Mutating a nanobody against a Paenibacillus DUF2493 domain-containing protein

Target, a DUF2493 domain-containing protein from Paenibacillus: MTTIAIFGSRHYPKLNLVVEYVKSLSDDTIVISRGTRGVDHVAHVTAHFRGLLSRQFPAKYNENGNSAIYLSNVQVVSEAEMLVAFWDGKSTGTLQTIEVGYQHEKPVTIYGPDGEILENPLLT

Starting nanobody and first reference, numbered sequentially rather than by an antibody scheme: QVQLVESGGGLVQAGGSLRLSCAASERTNRFGVMGWFRQAPGKEREFVAAINRSGSNTDYADSVKGRFTISRDNNKNTISLQMNSLKPEDTAVYYCAARFLALRNFGPDFFFHWGQGTQVTVSS

All structures and binding effects described here are computed predictions, not measurements.

1. Q: In the binder's CDR3, F100 lies against target E99, Y102 and Q103, its backbone hydrogen-bonded to E99, while F112 rests on target L95, Q96 and E99. Does F100W+F112W sacrifice binding strength?

A: Yes, predicted strength falls sharply. The variant has no reliable placement on the target. Tryptophan may be too bulky at one or both sites.

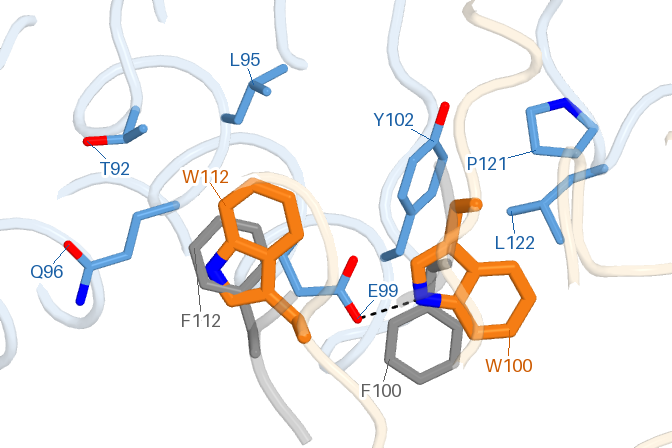
F100W+F112W near target L95, Q96, E99 and Y102, with old side chains in gray, new ones in orange and target residues in blue. Here and below, any dashes link polar atoms that lie close in one sampled model; some don't hold up in repeat predictions, and the text doesn't count them.

2. Q: Also in CDR3, binder A102 has no lasting target contact, and N105 only grazes target W87 and G89. What happens to binding in the A102P+N105R variant?

A: It likely goes up, and this variant becomes the reference. P102 nestles against target Y102 and P121, while R105 still only grazes the same pair. Binder R30 moves its hydrogen bond from the backbone of target Y102 to that of Q103 and gains a salt bridge to target E105; binder L101 reaches target L95. Proline may stiffen the loop in a useful shape, although this trial cannot divide the credit.

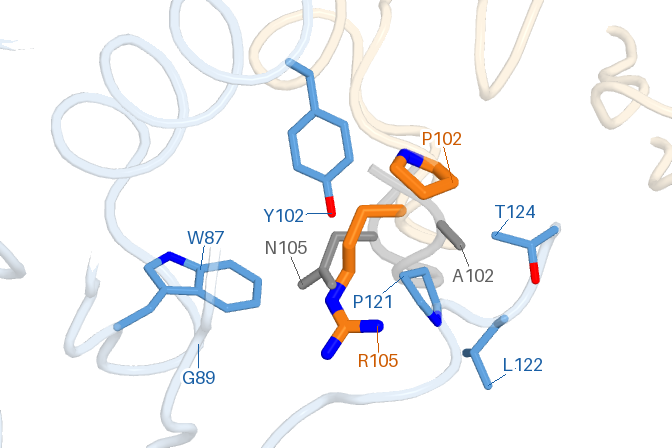
A102P+N105R with target W87, G89, Y102 and P121.

3. Q: Binder L103 contacts target W87 and L95, and binder F112 contacts target L95, Q96 and E99. How would you rate L103P+F112D for binding?

A: Very harmful, most likely. No dependable complex emerges. Proline could distort CDR3, and aspartate would put a negative charge near target E99; either might be responsible.

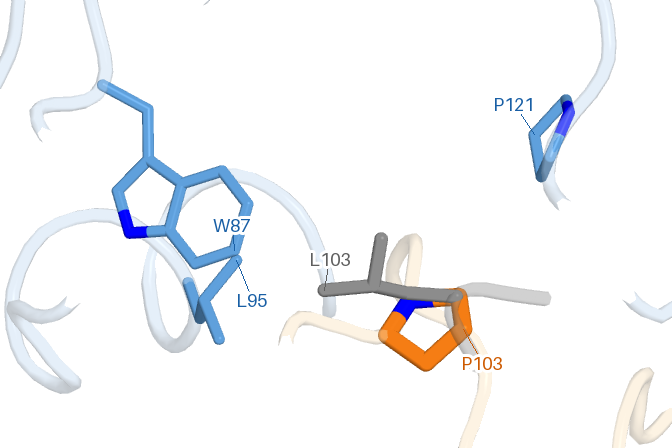
L103P overlaid on the earlier pose, with target W87, L95 and P121.

4. Q: Binder V33, in CDR1, makes no consistent target contact, whereas F112 covers target L95, Q96 and E99. Does V33E+F112Y sacrifice binding strength?

A: Yes, a large loss is predicted. The binding mode becomes uncertain. Tyrosine's hydroxyl may fit poorly, or glutamate may disturb the binder's own loops, but the two effects are not separated.

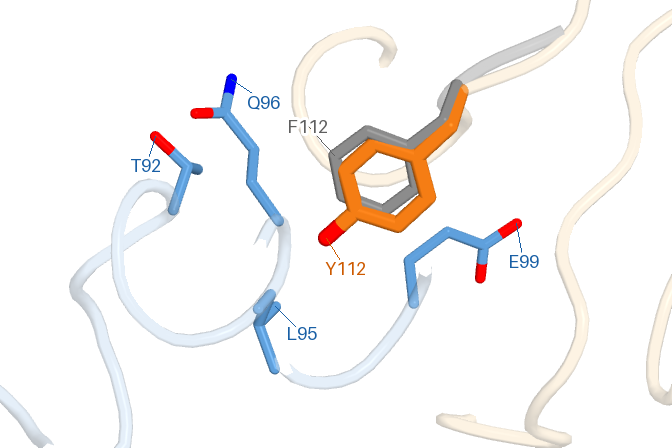
F112Y overlaid on the earlier pose, with target T92, L95, Q96 and E99.

5. Q: Binder R30, in CDR1, hydrogen-bonds to the backbone of target Q103 and forms a salt bridge with target E105. What happens to binding with R30Y?

A: It likely goes down. Y30 only brushes target E105, and binder L103 and R104 lose their packing against target L95 and L122, respectively. An uncharged ring probably cannot replace arginine's flexible reach and positive charge beside a glutamate.

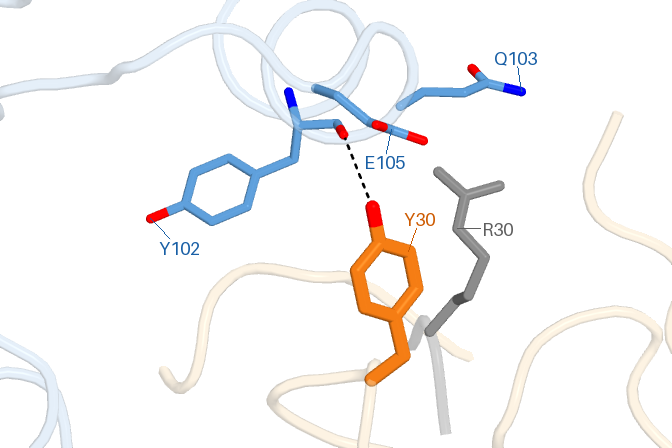
R30Y with target Y102, Q103 and E105.

6. Q: Binder F100 sits on target E99, Y102 and Q103, and binder F112 on target L95, Q96 and E99. How does F100R+F112D rate as a change to binding?

A: Most likely very harmful. The model finds no convincing arrangement for the pair of proteins. Exchanging both rings for charged groups plausibly removes much of the nonpolar packing along this target helix.

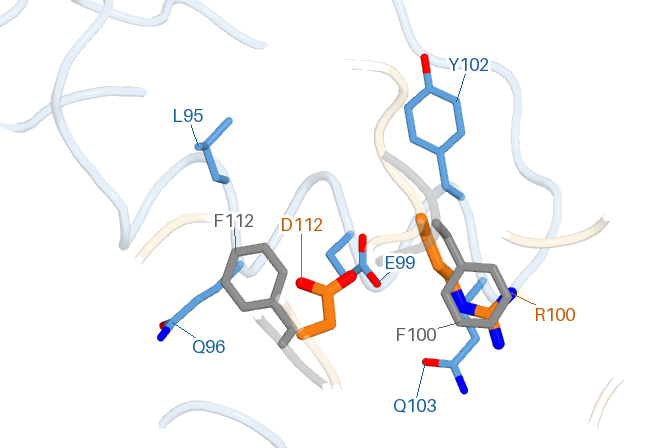
F100R+F112D overlaid on the earlier pose, with target L95, Q96, E99, Y102 and Q103.

7. Q: Binder P102 touches target Y102 and P121, and binder R104 leans on target L122. Does P102L+R104A cost binding strength?

A: Yes, strength is expected to drop. The binder shifts, with L102 only skimming target P121 and A104 making no regular contact. Binder R30 loses its salt bridge and returns from the backbone of target Q103 to that of Y102, while binder L101 leaves target L95. Losing proline's rigidity, arginine's packing or both could explain this.

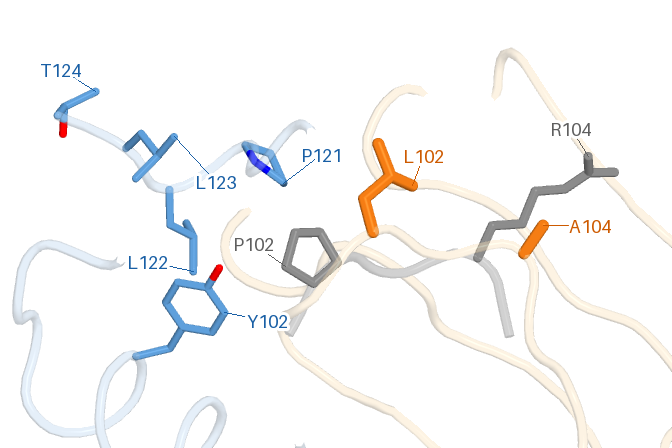
P102L+R104A with target Y102, P121 and L122.

8. Q: Binder R105 makes only glancing contact with target W87 and G89. What happens to binding when R105N restores the starting residue?

A: It likely goes down. N105 has no persistent contact, and binder F110 loses target T92. This single reversal suggests that arginine contributes in its own right, though its sparse contacts do not explain how.

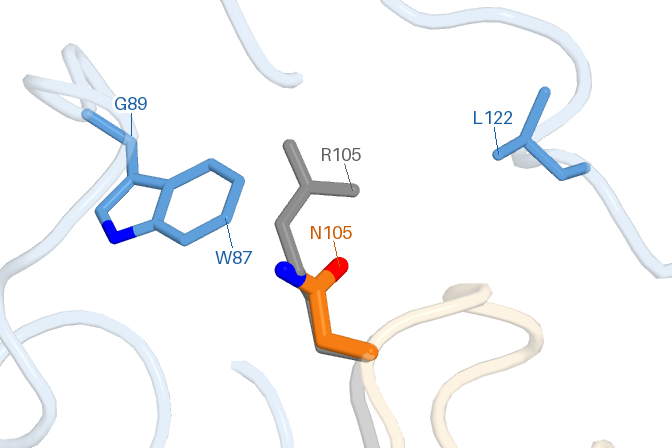
R105N with target W87, G89 and L122.

9. Q: Binder L101, in CDR3, packs against target L95, I98 and Y102, and its backbone hydrogen-bonds to target E99. How would you rate L101I for binding?

A: Beneficial, most likely, and the mutation joins the reference. I101 keeps those contacts and adds packing against target E99. Binder L103 trades target L95 for I110 and L118, while binder F110 trades target T92 for W87. Isoleucine branches closer to the backbone, which may fit this largely hydrophobic patch better at the same size.

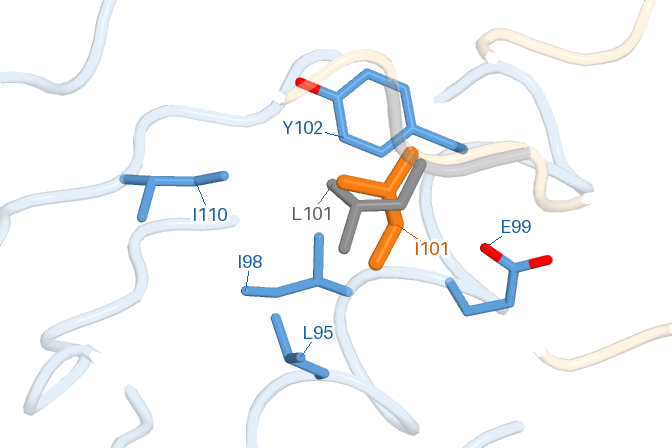
L101I with target L95, I98, E99, Y102 and I110.

10. Q: Binder S54, in CDR2, just reaches target T124. Does S54N sacrifice binding strength?

A: No, predicted strength is about the same, and the reference keeps serine. N54 makes no sustained contact, suggesting that this peripheral site gains little from either small polar residue.

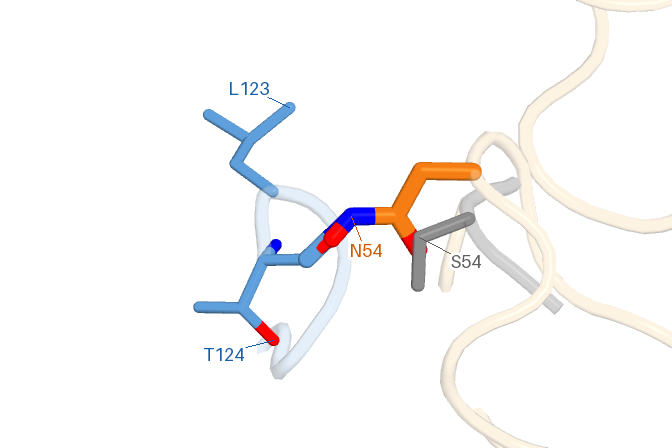
S54N with target L123 and T124.

11. Q: Binder L103, in CDR3, now rests against target I110 and L118. What happens to binding in the L103G variant?

A: It likely goes up, making this the new reference. The binder repositions, and G103 lightly touches target N120 and L122. Binder R99 gains target L122 and binder I101 gains target P121 and L122, although binder F110 loses target W87. Glycine's small size and backbone freedom may let CDR3 settle against the target's C-terminal loop, outweighing the lost leucine contacts.

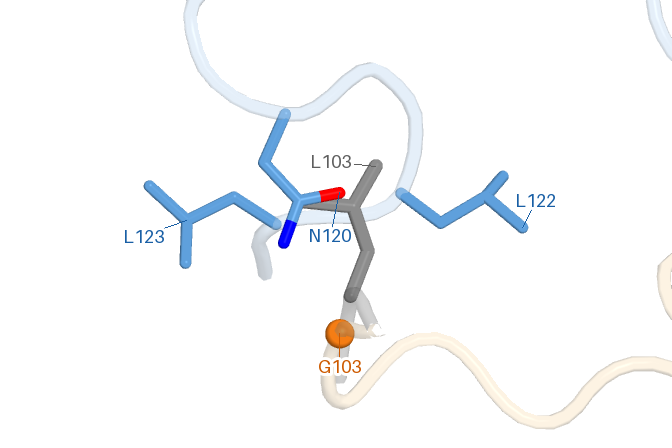
L103G with target N120, L122 and L123, the old binder overlaid on the new pose.

12. Q: Binder R30 bonds to the target's Q103 backbone and E105 side chain, and binder F112 lies over target L95, Q96 and E99. How does R30H+F112I rate for binding?

A: Severely harmful, most likely. The binder can no longer be placed reliably. Histidine is shorter than arginine and mostly uncharged, and isoleucine lacks phenylalanine's flat face, so either mutation could contribute.

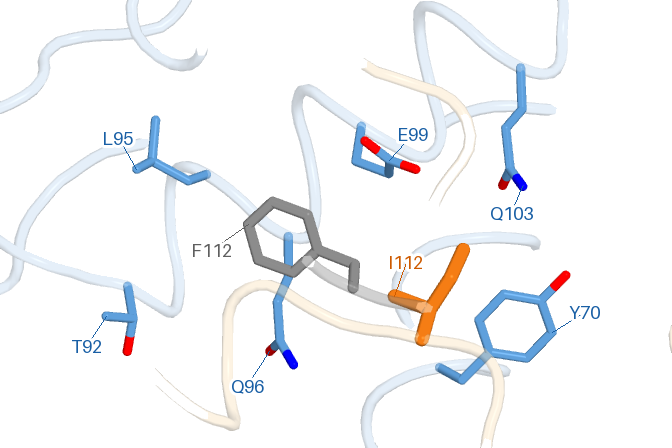
F112I with nearby target residues, including T92, L95, Q96 and E99.

13. Q: Binder I101 contacts target I98, E99, Y102, P121 and L122, with a backbone hydrogen bond to E99. Does I101V sacrifice binding strength?

A: Yes, computed strength drops steeply. No trustworthy pose remains. Valine keeps the branching but has one carbon fewer than isoleucine or leucine, so it may be too small to fill the space between the target's helix and terminal loop.

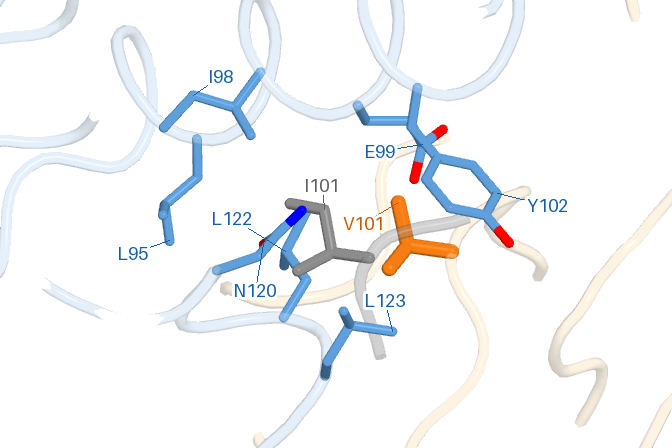
I101V with target I98, E99, Y102 and L122.

14. Q: Binder R99, in CDR3, lies against target L122. What happens to binding with R99Y?

A: It likely goes down a great deal. The model cannot settle on a bound position. A rigid ring may not fit where flexible arginine does, but the one known contact hardly explains so large a loss.

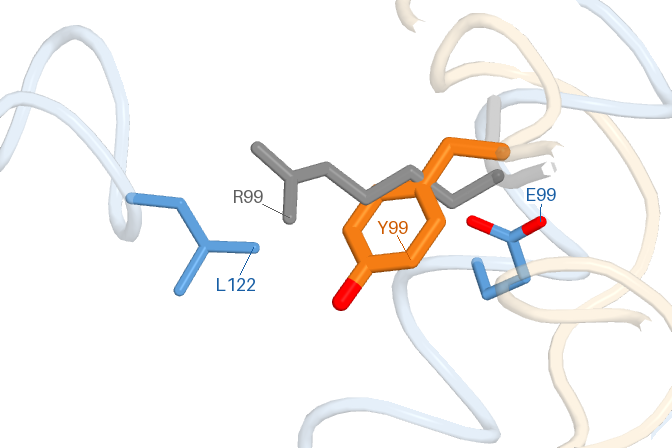
Binder mutation R99Y overlaid on the earlier pose, with target E99 and L122.

15. Q: Binder R105 now runs along target L122, L123 and T124, sharing a backbone-to-backbone hydrogen bond with L122. Binder F110 spans target L95 and L122. How would you rate R105A+F110L for binding?

A: Harmful, most likely. A105 keeps the hydrogen bond and its contacts with target L122 and T124 but loses L123, and binder L110 reaches only target L122. Both smaller side chains lose a partner, so reduced packing at either site may be the cause.

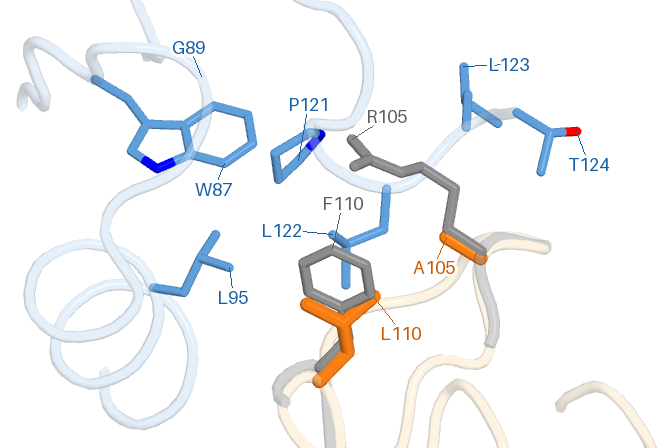
R105A+F110L with target L95, L122, L123 and T124.

16. Q: Binder F112 still rests on target L95, Q96 and E99. Does F112T cost binding strength?

A: Yes, a great deal in the prediction. No well-defined complex is found. This single mutation shows that the position matters by itself, probably because the ring covers helix surface that small, polar threonine cannot. The earlier pairs containing tryptophan, aspartate, tyrosine or isoleucine here are consistent with a specific preference for phenylalanine.

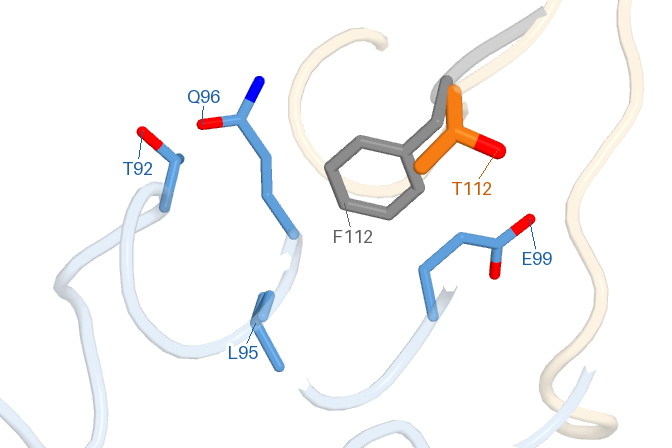
F112T overlaid on the earlier pose, with target T92, L95, Q96 and E99.

17. Q: Binder F100 presses against target E99, Y102 and Q103, its backbone bonded to E99. What happens to binding in the F100S variant?

A: It likely falls sharply. S100 keeps the backbone bond and adds another hydrogen bond to target E99, but packs only against target Y102. Binder R30 also loses its bond to the backbone of target Q103. The added hydrogen bond apparently cannot repay the loss of the ring's broad contact.

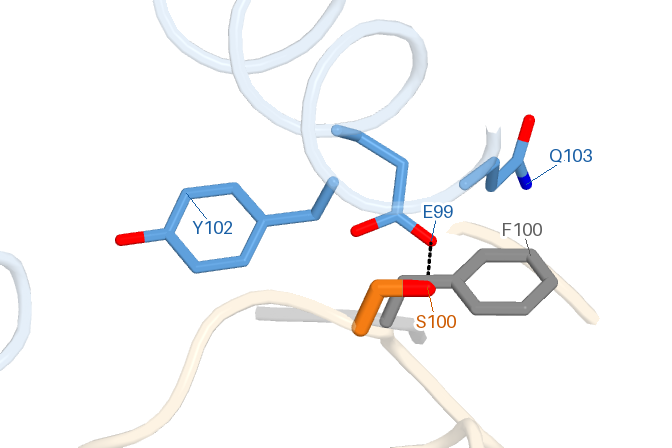
F100S with target E99, Y102 and Q103.

18. Q: In the reference, binder F100 retains its contacts with target E99, Y102 and Q103. How does F100L rate as a change to binding?

A: Very harmful, most likely. The variant's position on the target is unresolved. Hydrophobicity alone seems insufficient here, and phenylalanine's size and flat shape probably matter too.

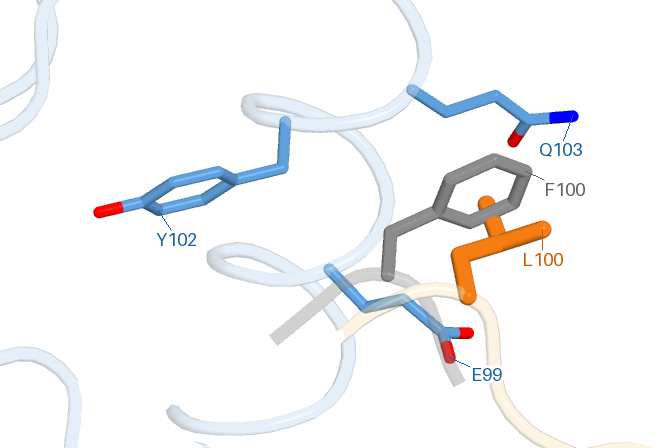
F100L with target E99, Y102 and Q103.

The best design overall is the reference from trial 11. It carries L101I+A102P+L103G+N105R, has a confidently modelled interface, and is predicted to bind far better than the starting nanobody.

Final sequence: QVQLVESGGGLVQAGGSLRLSCAASERTNRFGVMGWFRQAPGKEREFVAAINRSGSNTDYADSVKGRFTISRDNNKNTISLQMNSLKPEDTAVYYCAARFIPGRRFGPDFFFHWGQGTQVTVSS

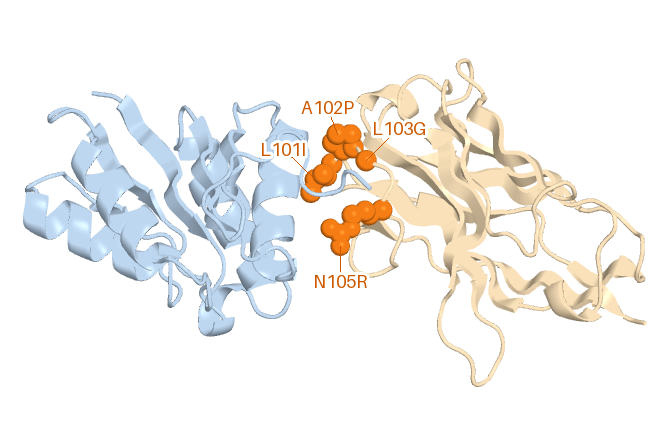
The final complex, with the target in pale blue, the binder in pale orange and side chains that differ from the start as orange spheres.

Against this target, the predictions favor a CDR3 that grips both the helix from L95 to Q103 and the terminal loop from N120 to T124. On the helix, they favor phenylalanine at binder positions 100 and 112, with isoleucine at 101 bridging to the loop. Target E99 takes hydrogen bonds from binder H113 and from the backbones of binder F100 and I101. From CDR1, binder R30 supplies a long, positive side chain for target E105.

Along the terminal loop, the predictions favor binder P102, whose backbone bonds to target N120, followed by a small, flexible glycine at 103. Target L122 is the focus here: binder R99, I101, R105 and F110 pack around it, and the backbones of binder R104 and R105 pair with its backbone.

The changes to avoid, according to the predictions, are shrinking binder F100, I101 or F112 and replacing binder R30 or R99 with tyrosine. Shortening binder R105 also looks unfavorable. Larger rings or charges at 100 and 112, and leucine at 102 or 110, fare poorly too, though that evidence comes only from paired mutations.